Reading mutations in a minibinder against LptE

The target is the LPS-assembly lipoprotein LptE from Nitrosococcus, and the binder is a three-helix protein of 69 residues. Every structure and binding outcome described here is computed, and none is measured.

Target sequence: MVRQWLGRAALFSLLLLAGCGFHLRGDTQLSPLLERTYLQGVVPYSDLGVGLKRSLEAYGVTVTSVPAEASAILSVTYNQLQRQVLSVGATGKVQEYALKYVLQFQVTNPKGEILLPSQQLELMREYQFDERSVLSAGEQEALLREVLQEEMVQQILWRLEALPPTLNG

Starting design: SHELAKIIKKIVDEILDYIRKTGKYSREEVLTFYRILLTLYNIARDAPNREAEKIAIDGFKDLLSEVMQ

Modelled complex:
């Protein structure tokens, strides 16, 4: 059964690669104001930094490491992903957790003019701990953290779509 | 386009159908499905295709919800 599923998954992956050739460009473009974007407040090699750079570049944005070359500065001013205990069972063991991801960012130009006012984004996923699960609690949390990180990048890009093509808009 | 989103949706649905019906999936199967969904997400991101991205992310969340019950 697992070998059959692996064969089907590999076939689907190959088909997607062949199919993507005629639809590489997406349906959405970002404002020219973002043409050369410097990321501030983000560690470049972090999961957030890598994900933002990859997504921006896919939309045609040049992510620069030189602030003086930038047309826009995307500043992450708050970035916290925390686990919270929601409930504890009769034996004193944790029954429910939440992962809460809060991020604040804004976009300015090099002159300090605001292109996109500060945005606060919040993602939260609750999960129940079950010792009988095939995944350990640590594995479950690690996978959920990765999903929340990718979703946060998505949310940031969605907010960037609100930028007008010029400042006077 | 809807083409990439349709393909990804179909794969996500097949994975979830397997998980829901088998009841005896292994750790290795779950990790394999996770890697497949991550690959699909990266393809959608690099396109870029926002509809396909959402379907892949929702697929991740649904997979984890199923196996963490």
């Amino acid at each position: 059964m697992v070998r059959q599923w692996l064969g089907r998954a590999a076939l689907f992956s190959l088909l997607l690669l062949a199919g993507c050739g005629f639809h590489l460009r997406g349906d959405t473009q970002l404002s020219p104001l973002l043409e050369r974007t410097y990321l501030q407040g983000v560690v470049p090699y972090s999961d957030l930094g890598v994900g933002l750079k990859r997504s921006l570049e896919a939309y045609g944005v040049t992510v620069t490491s030189v602030p003086a070359e930038a047309s826009a500065i995307l500043s992450v001013t708050y970035n916290q992903l925390q686990r919270q205990v929601l409930s504890v069972g009769a034996t004193g063991k944790v029954q429910e957790y939440a992962l809460k991801y809060v991020l604040q960012f804004q976009v300015t130009n090099p002159k300090g003019e605001i292109l996109l006012p500060s945005q606060q984004l919040e993602l939260m996923r609750e999960y129940q701990f079950d010792e009988r699960s095939v995944l350990s609690a640590g594995e479950q949390e690690a996978l959920l953290r990765e999903v929340l990180q990718e979703e946060m990048v998505q949310q940031i890009l969605w907010r960037l779509e609100a930028l007008p093509p010029t400042l006077n808009g | 386009s809807h083409e990439l989103a349709k393909i990804i949706k179909k794969i996500v649905d097949e994975i979830l159908d397997y998980i829901r019906k088998t009841g005896k999936y292994s750790r290795e199967e779950v990790l394999t499905f996770y890697r497949i969904l991550l690959t699909l997400y990266n393809i959608a991101r690099d396109a870029p295709n926002r509809e396909a991205e959402k379907i892949a992310i929702d697929g991740f969340k649904d997979l984890l919800s199923e196996v963490m019950q």

Helix 1 of the starting binder lies along the target's N-terminal stretch. Helix 2 forms salt bridges from Arg27, Arg45 and Asp46 to target Glu139, Glu150 and Arg54, respectively. Helix 3 runs from target Trp158 at one end to the nonpolar Val147, Leu144 and Leu143 at the other. Each variant is built on and compared with the reference, the best design so far, which at first is the starting design. Mutations are always in the binder.

1. Problem: What happens on changing leucine 40 to alanine in helix 2? Solution: Computed binding goes down sharply, and the reference stays. Leu40 only grazes target Leu16, yet with alanine the binder cannot be placed reliably. So light a contact does not explain the loss; the leucine may support the binder's own fold.

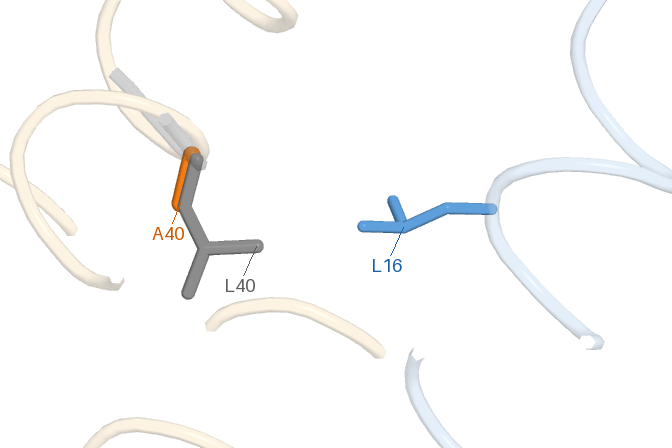
Leucine 40 to alanine near target Leu16, with the old side chain gray, the new one orange and target residues blue. These views use one predicted model apiece and draw its polar contacts as dashes; some don't hold up in repeat predictions, and the text doesn't count them.

2. Problem: How does a larger side chain fare there, with leucine 40 to phenylalanine? Solution: This variant also comes out far behind in the prediction and is dropped. The light touch on target Leu16 gives way to an uncertain binding arrangement. Since both shrinking and enlarging the residue hurt, the position probably needs something close to leucine's size and shape.

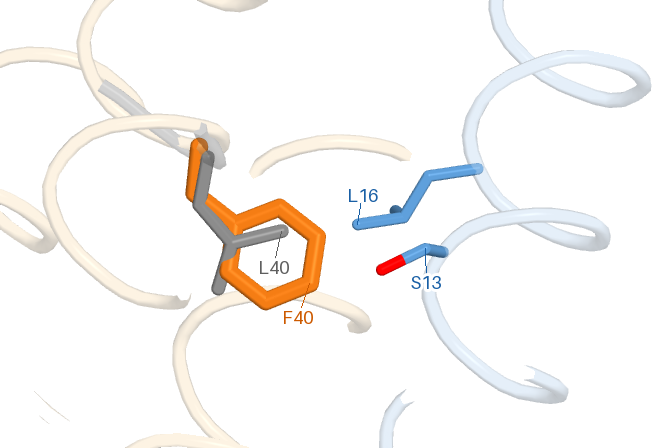
Leucine 40 to phenylalanine, overlaid on the reference pose beside target Ser13 and Leu16.

3. Problem: What follows from alanine 47 to tyrosine, at the end of helix 2, with isoleucine 57 to asparagine in helix 3? Solution: The pair is predicted to destabilize the complex greatly and is not kept. In the reference, Ala47 brushes target Leu24 and Arg25, while Ile57 rests against target Glu150 and Glu151. The variant yields no dependable structure of the complex. Tyrosine may crowd its site, or asparagine may remove useful nonpolar bulk, but their effects cannot be separated.

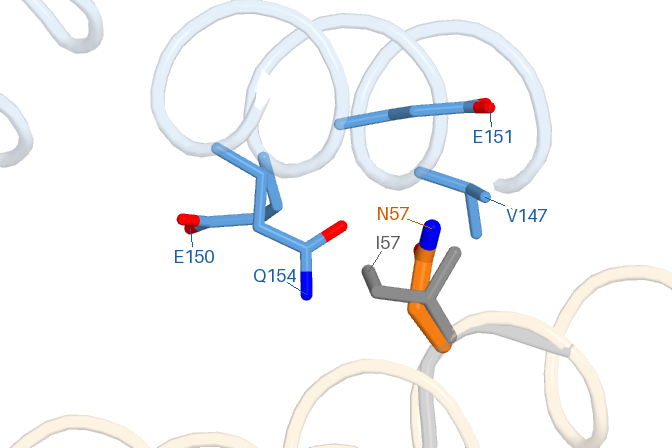
Isoleucine 57 to asparagine, overlaid on the reference pose with target Val147, Glu150, Glu151 and Gln154.

4. Problem: What is the effect of tyrosine 41 to leucine with alanine 47 to valine, both in helix 2? Solution: Computed binding goes up, and this variant becomes the reference. Leu41 keeps the contact with target Glu150, and Val47 skims target Leu24, Arg25 and now Gly26. Binder Arg45 leaves the like-charged target Arg54, meets target Val153 and hydrogen-bonds to the backbone of Glu150. Binder Glu53 settles against target Gln154, while binder Glu14 loses its salt bridge to target Arg8. Reduced repulsion may contribute, though neither mutation can be credited alone.

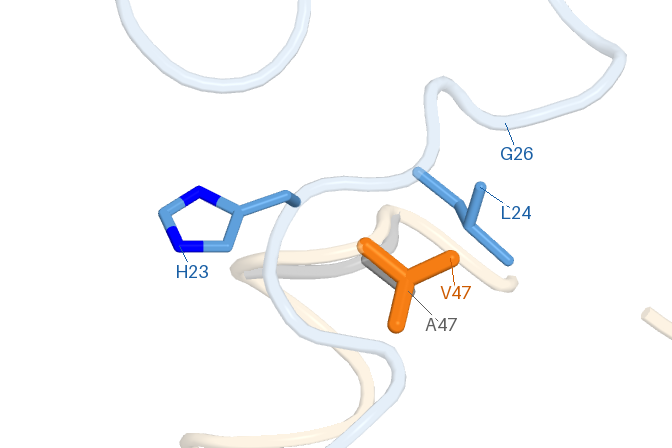
Alanine 47 to valine beside target His23, Leu24 and Gly26.

5. Problem: What does methionine 68 to leucine do in the binder's C-terminal tail? Solution: It comes out behind in the prediction, so methionine stays. Met68 reaches target Tyr127, Phe129, Gln140 and Leu144, whereas leucine retains only Gln140 and Leu144. The shorter, branched side chain seems unable to reach the aromatic rings.

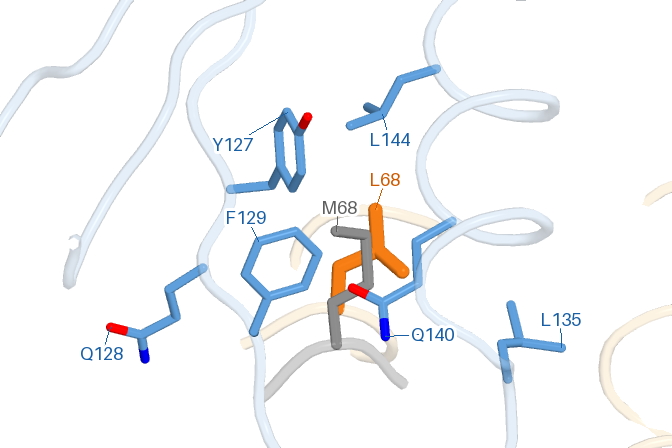
Methionine 68 to leucine among target Tyr127, Phe129, Gln140 and Leu144.

6. Problem: How does the complex respond to arginine 50 to isoleucine, early in helix 3? Solution: Computed binding goes down, and the mutation is set aside. Arg50 lies against target Tyr59, Leu157 and Trp158, hydrogen-bonds to the Gln154 backbone and forms a salt bridge with Glu161. Isoleucine keeps only Trp158. Elsewhere, binder Val47 gains packing with target Leu24, and binder Lys61 loses packing with target Glu151. Arginine's reach appears useful in this reference, although no single contact is shown to be essential.

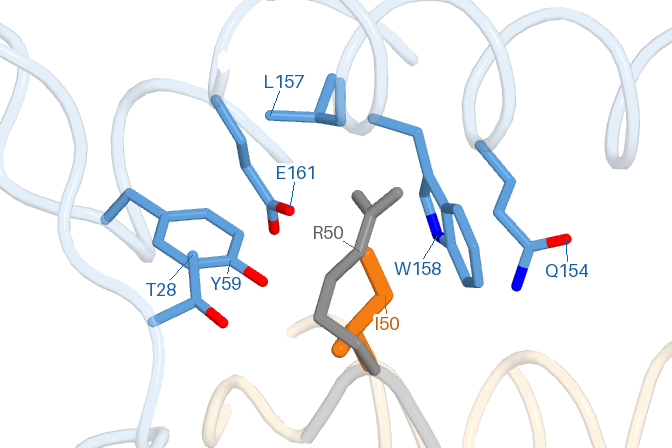
Arginine 50 to isoleucine with target Tyr59, Gln154, Leu157, Trp158 and Glu161.

7. Problem: What comes of serine 1 to lysine at the N-terminus, with asparagine 42 to tyrosine in helix 2? Solution: The prediction is about level, and the reference stands. Either residue at position 1 only brushes target Asp27. Tyr42 keeps the contact with target Arg54 and adds packing and a hydrogen bond with Glu150. Binder Arg45 picks up target Ser55, while binder Lys61 loses packing with target Glu151. Added contacts need not add predicted affinity.

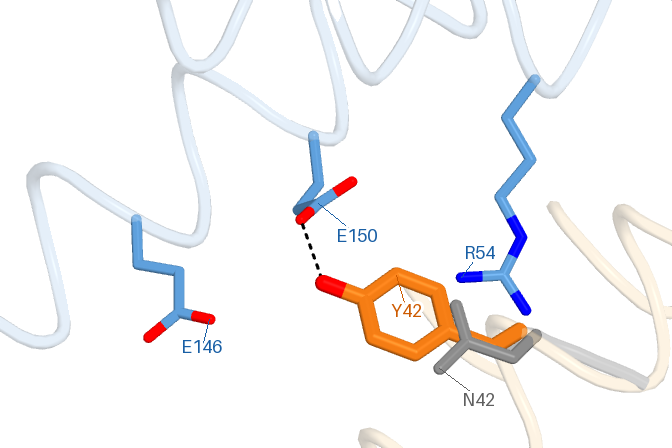
Asparagine 42 to tyrosine near target Arg54, Glu146 and Glu150.

8. Problem: How does methionine 68 to tyrosine fare in the tail? Solution: It is predicted to destabilize the complex severely and is discarded. Methionine fits among target Tyr127, Phe129, Gln140 and Leu144, but the tyrosine variant has no trustworthy placement. Its rigid ring tipped with a hydroxyl may be too long or too polar for this largely nonpolar site.

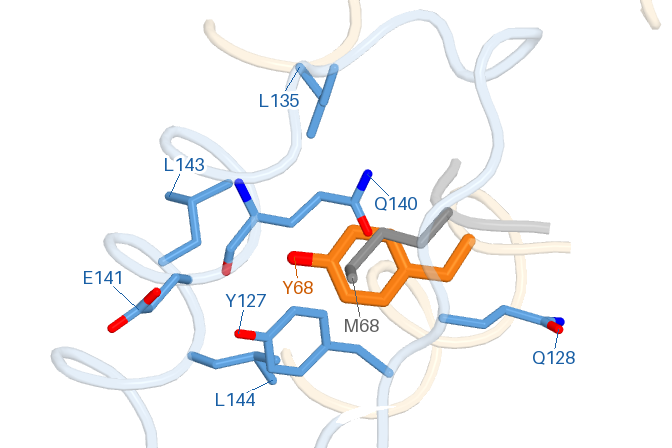
Methionine 68 to tyrosine among target Tyr127, Leu135, Gln140 and Leu144.

9. Problem: What happens with valine 30 to alanine, early in helix 2? Solution: The variant falls far behind in the prediction, and valine is retained. Val30 sits against target Leu135, whereas with alanine the binder's position becomes uncertain. Trimming the side chain plausibly weakens a hydrophobic contact that holds this end of the helix to the target loop.

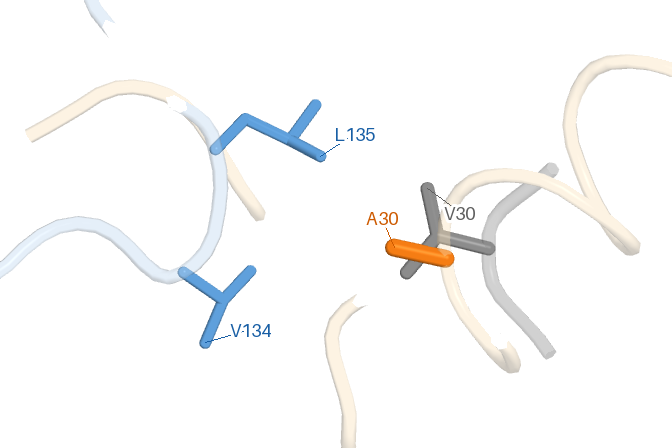
Valine 30 to alanine beside target Val134 and Leu135.

10. Problem: What results from leucine 38 to lysine, midway along helix 2? Solution: Computed binding goes up by a large margin, making this the reference. Leu38 hardly reaches target Glu146 and Glu150, while lysine forms salt bridges with both, and the binder shifts on the target. A flexible, positive side chain probably suits this acidic helix face better than a nonpolar one, though the shift may also contribute.

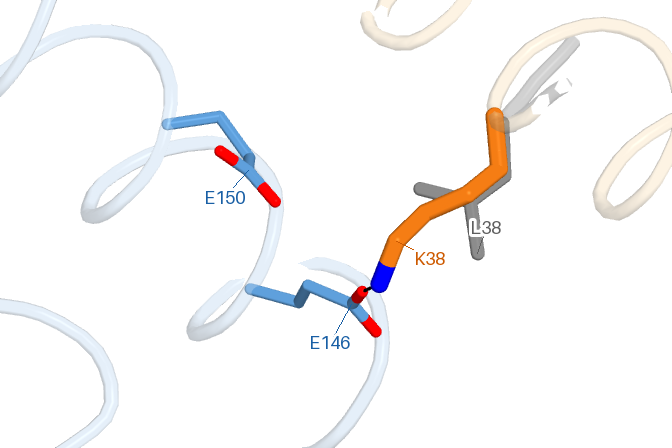
Leucine 38 to lysine with target Glu146 and Glu150.

11. Problem: What does phenylalanine 60 to methionine do in helix 3? Solution: It is predicted to stabilize the complex and is carried into the reference. Both side chains contact target Val147, and binder Tyr34 now meets that valine too. The flexible methionine may let its neighbors fit more closely than the rigid ring allows.

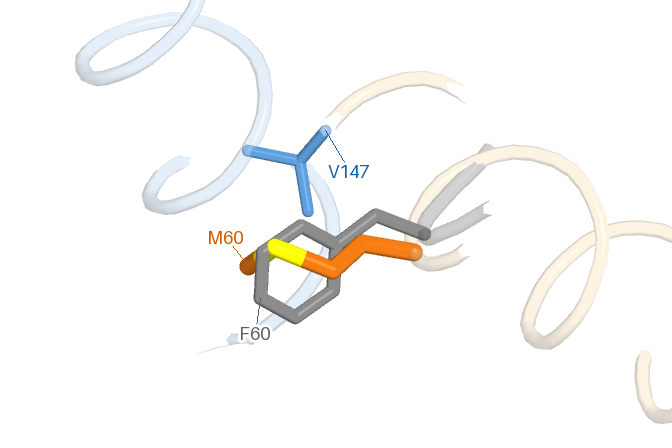
Phenylalanine 60 to methionine next to target Val147.

12. Problem: How do arginine 50 to proline and leucine 64 to lysine, both in helix 3, fare together? Solution: Computed binding goes down steeply, and neither is kept. In the reference, Arg50 engages target Tyr59, Trp158 and Glu161, and Leu64 covers target Leu143 and Leu144. The variant cannot be docked with confidence. Lysine would bring a charge to a hydrophobic patch, and proline would give up arginine's reach and constrain the backbone; either or both could be responsible.

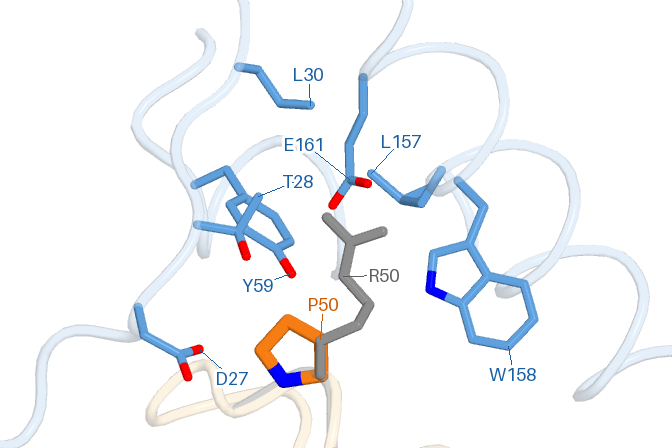
Arginine 50 to proline, overlaid on the reference pose near target Tyr59, Trp158 and Glu161.

13. Problem: What follows from proline 48 to valine, in the loop between helices 2 and 3? Solution: Computed binding is essentially unchanged, so proline remains. Valine keeps the contacts with target Ala58 and Tyr59 but not Gly26, which instead gains a backbone hydrogen bond with binder Val47. Binder Arg50 loses packing against target Glu161. These small exchanges may cancel.

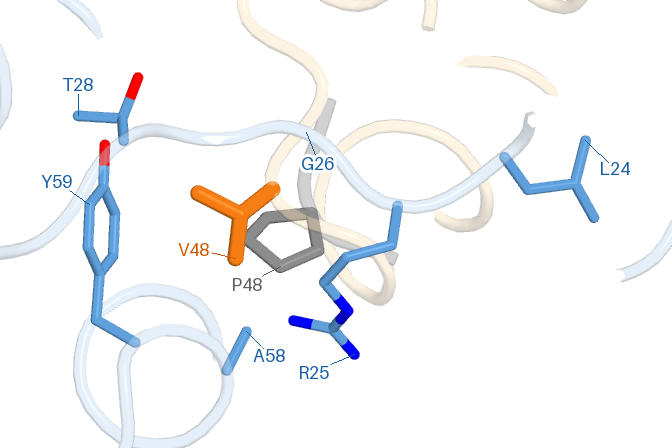
Proline 48 to valine beside target Gly26, Ala58 and Tyr59.

14. Problem: What is the effect of lysine 61 to glycine in helix 3, with methionine 68 to phenylalanine in the tail? Solution: The pair roughly ties with the reference in the prediction and is not adopted. Glycine gives up the salt bridge to target Glu151 and the hydrogen bond with Arg125. Binder Asp58 now lies near the like-charged Glu151, and binder Val67 loses its hydrogen bond to target Ser133. Phe68 preserves the contacts with target Tyr127, Gln140 and Leu144, while binder Arg45 and Ile57 gain packing. Both mutations may be harmless, or one may offset the other.

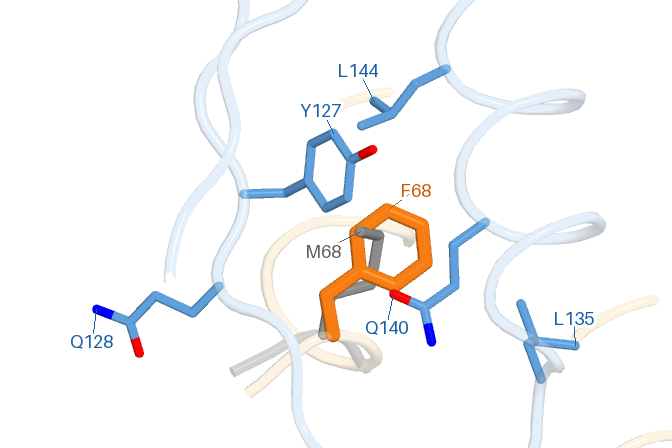
Methionine 68 to phenylalanine among target Tyr127, Gln140 and Leu144.

15. Problem: What comes of serine 26 to asparagine, in the loop before helix 2, with glutamate 53 to glutamine in helix 3? Solution: Predicted stability hardly moves, and the reference holds. Position 26 skims target Val134 either way. Glu53 rests against target Gln154, whereas glutamine only grazes it and Tyr59; binder Ile7 gains contact with target Leu16. These polar substitutions appear tolerable together.

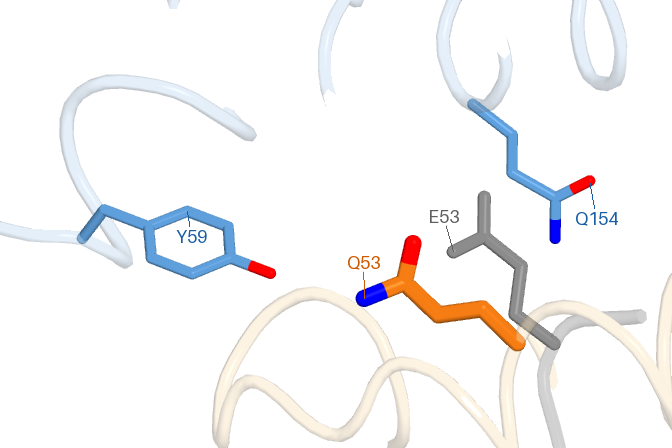
Glutamate 53 to glutamine near target Tyr59 and Gln154.

16. Problem: How does arginine 50 to valine fare in helix 3? Solution: It comes out about even in the prediction, and arginine stays. Valine retains target Trp158 but loses the hydrogen bond to Tyr59 and the salt bridge to Glu161, so these seem dispensable here. The contacts do not explain why the similar isoleucine cost more in variant 6, although the reference and its pose have changed since then.

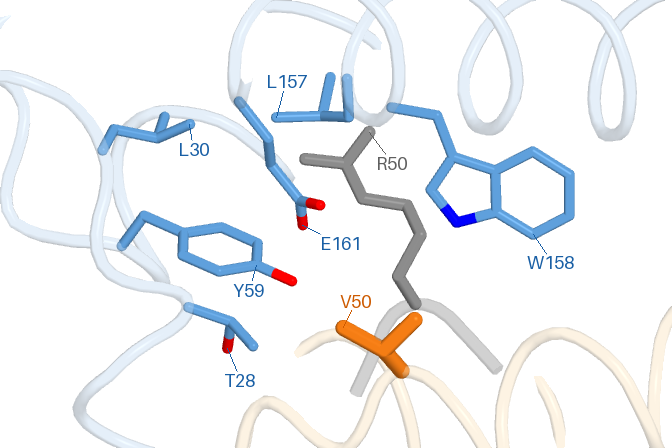
Arginine 50 to valine with target Tyr59, Trp158 and Glu161.

17. Problem: What does leucine 31 to glutamine do in helix 2? Solution: Computed binding holds steady, and the reference is unchanged. A nonpolar contact with target Leu135 is exchanged for a hydrogen bond to Glu139, while binder Lys61 comes near the positive target Arg125. Position 31 seems to border both nonpolar and polar surface, offering each side chain a partner.

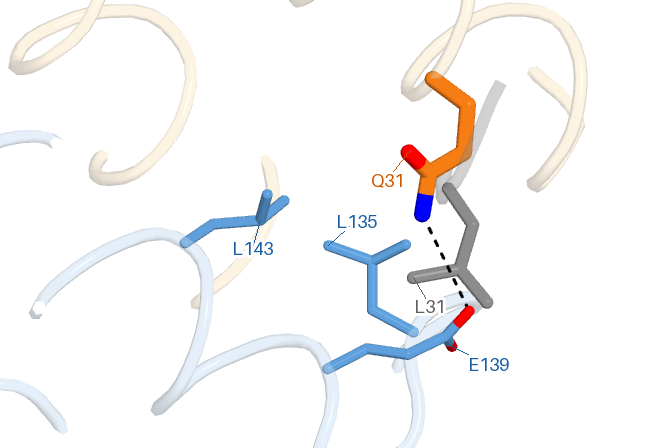
Leucine 31 to glutamine near target Leu135, Glu139 and Leu143.

18. Problem: What happens with proline 48 to tryptophan, in the loop after helix 2? Solution: The complex is predicted to be about as stable as before, and proline is kept. Proline contacts target Gly26, Ala58 and Tyr59; tryptophan spreads over target Leu30, Ser55, Tyr59 and Leu157. The backbones of binder Trp48 and Val47 also hydrogen-bond with target Gly26. The contacts alone do not explain why this broader footprint brings no gain.

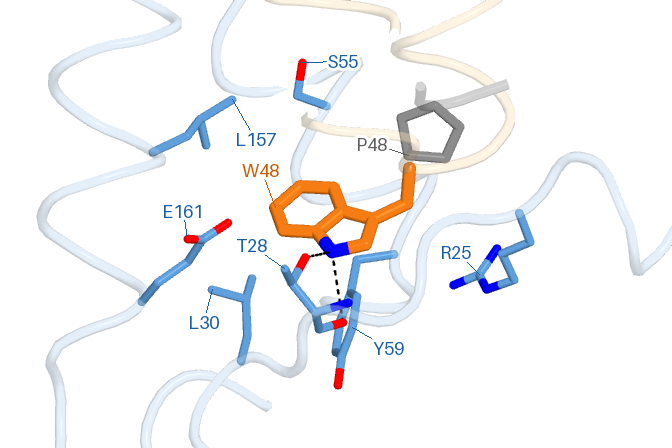
Proline 48 to tryptophan among target Leu30, Ser55, Tyr59 and Leu157.

The best design overall is variant 11, which comes out far ahead of the start in the prediction and has a confidently modelled interface. It carries tyrosine 41 to leucine, alanine 47 to valine, leucine 38 to lysine and phenylalanine 60 to methionine.

Final design: SHELAKIIKKIVDEILDYIRKTGKYSREEVLTFYRILKTLLNIARDVPNREAEKIAIDGMKDLLSEVMQ

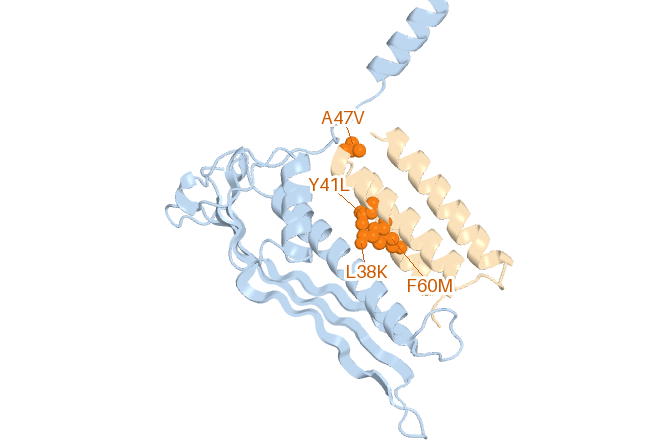
The final complex, with the target pale blue, the binder pale orange and side chains that differ from the start as orange spheres.

The predictions favor a binder that holds this target through helices 2 and 3 and their adjoining loops. Long, positive side chains suit the target's acidic helix face: in the final model, binder Lys38 pairs with target Glu146, Arg45 with Glu150 and Arg27 with Glu139. Of these, only Lys38 is tested directly. Nonpolar residues suit the neighboring surface, with binder Val30 on target Leu135, Met60 on Val147, Leu64 on Leu143 and Leu144, and Met68 reaching Tyr127. Binder Leu41 and Val47 are favored as a pair.

Binder positions 31 and 48 accept the alternatives tried, while the value of Arg50 appears to depend on context. The predictions argue against alanine at 30, alanine or phenylalanine in place of Leu40, and leucine or tyrosine at 68. They also disfavor Tyr47 combined with Asn57, and Pro50 combined with Lys64.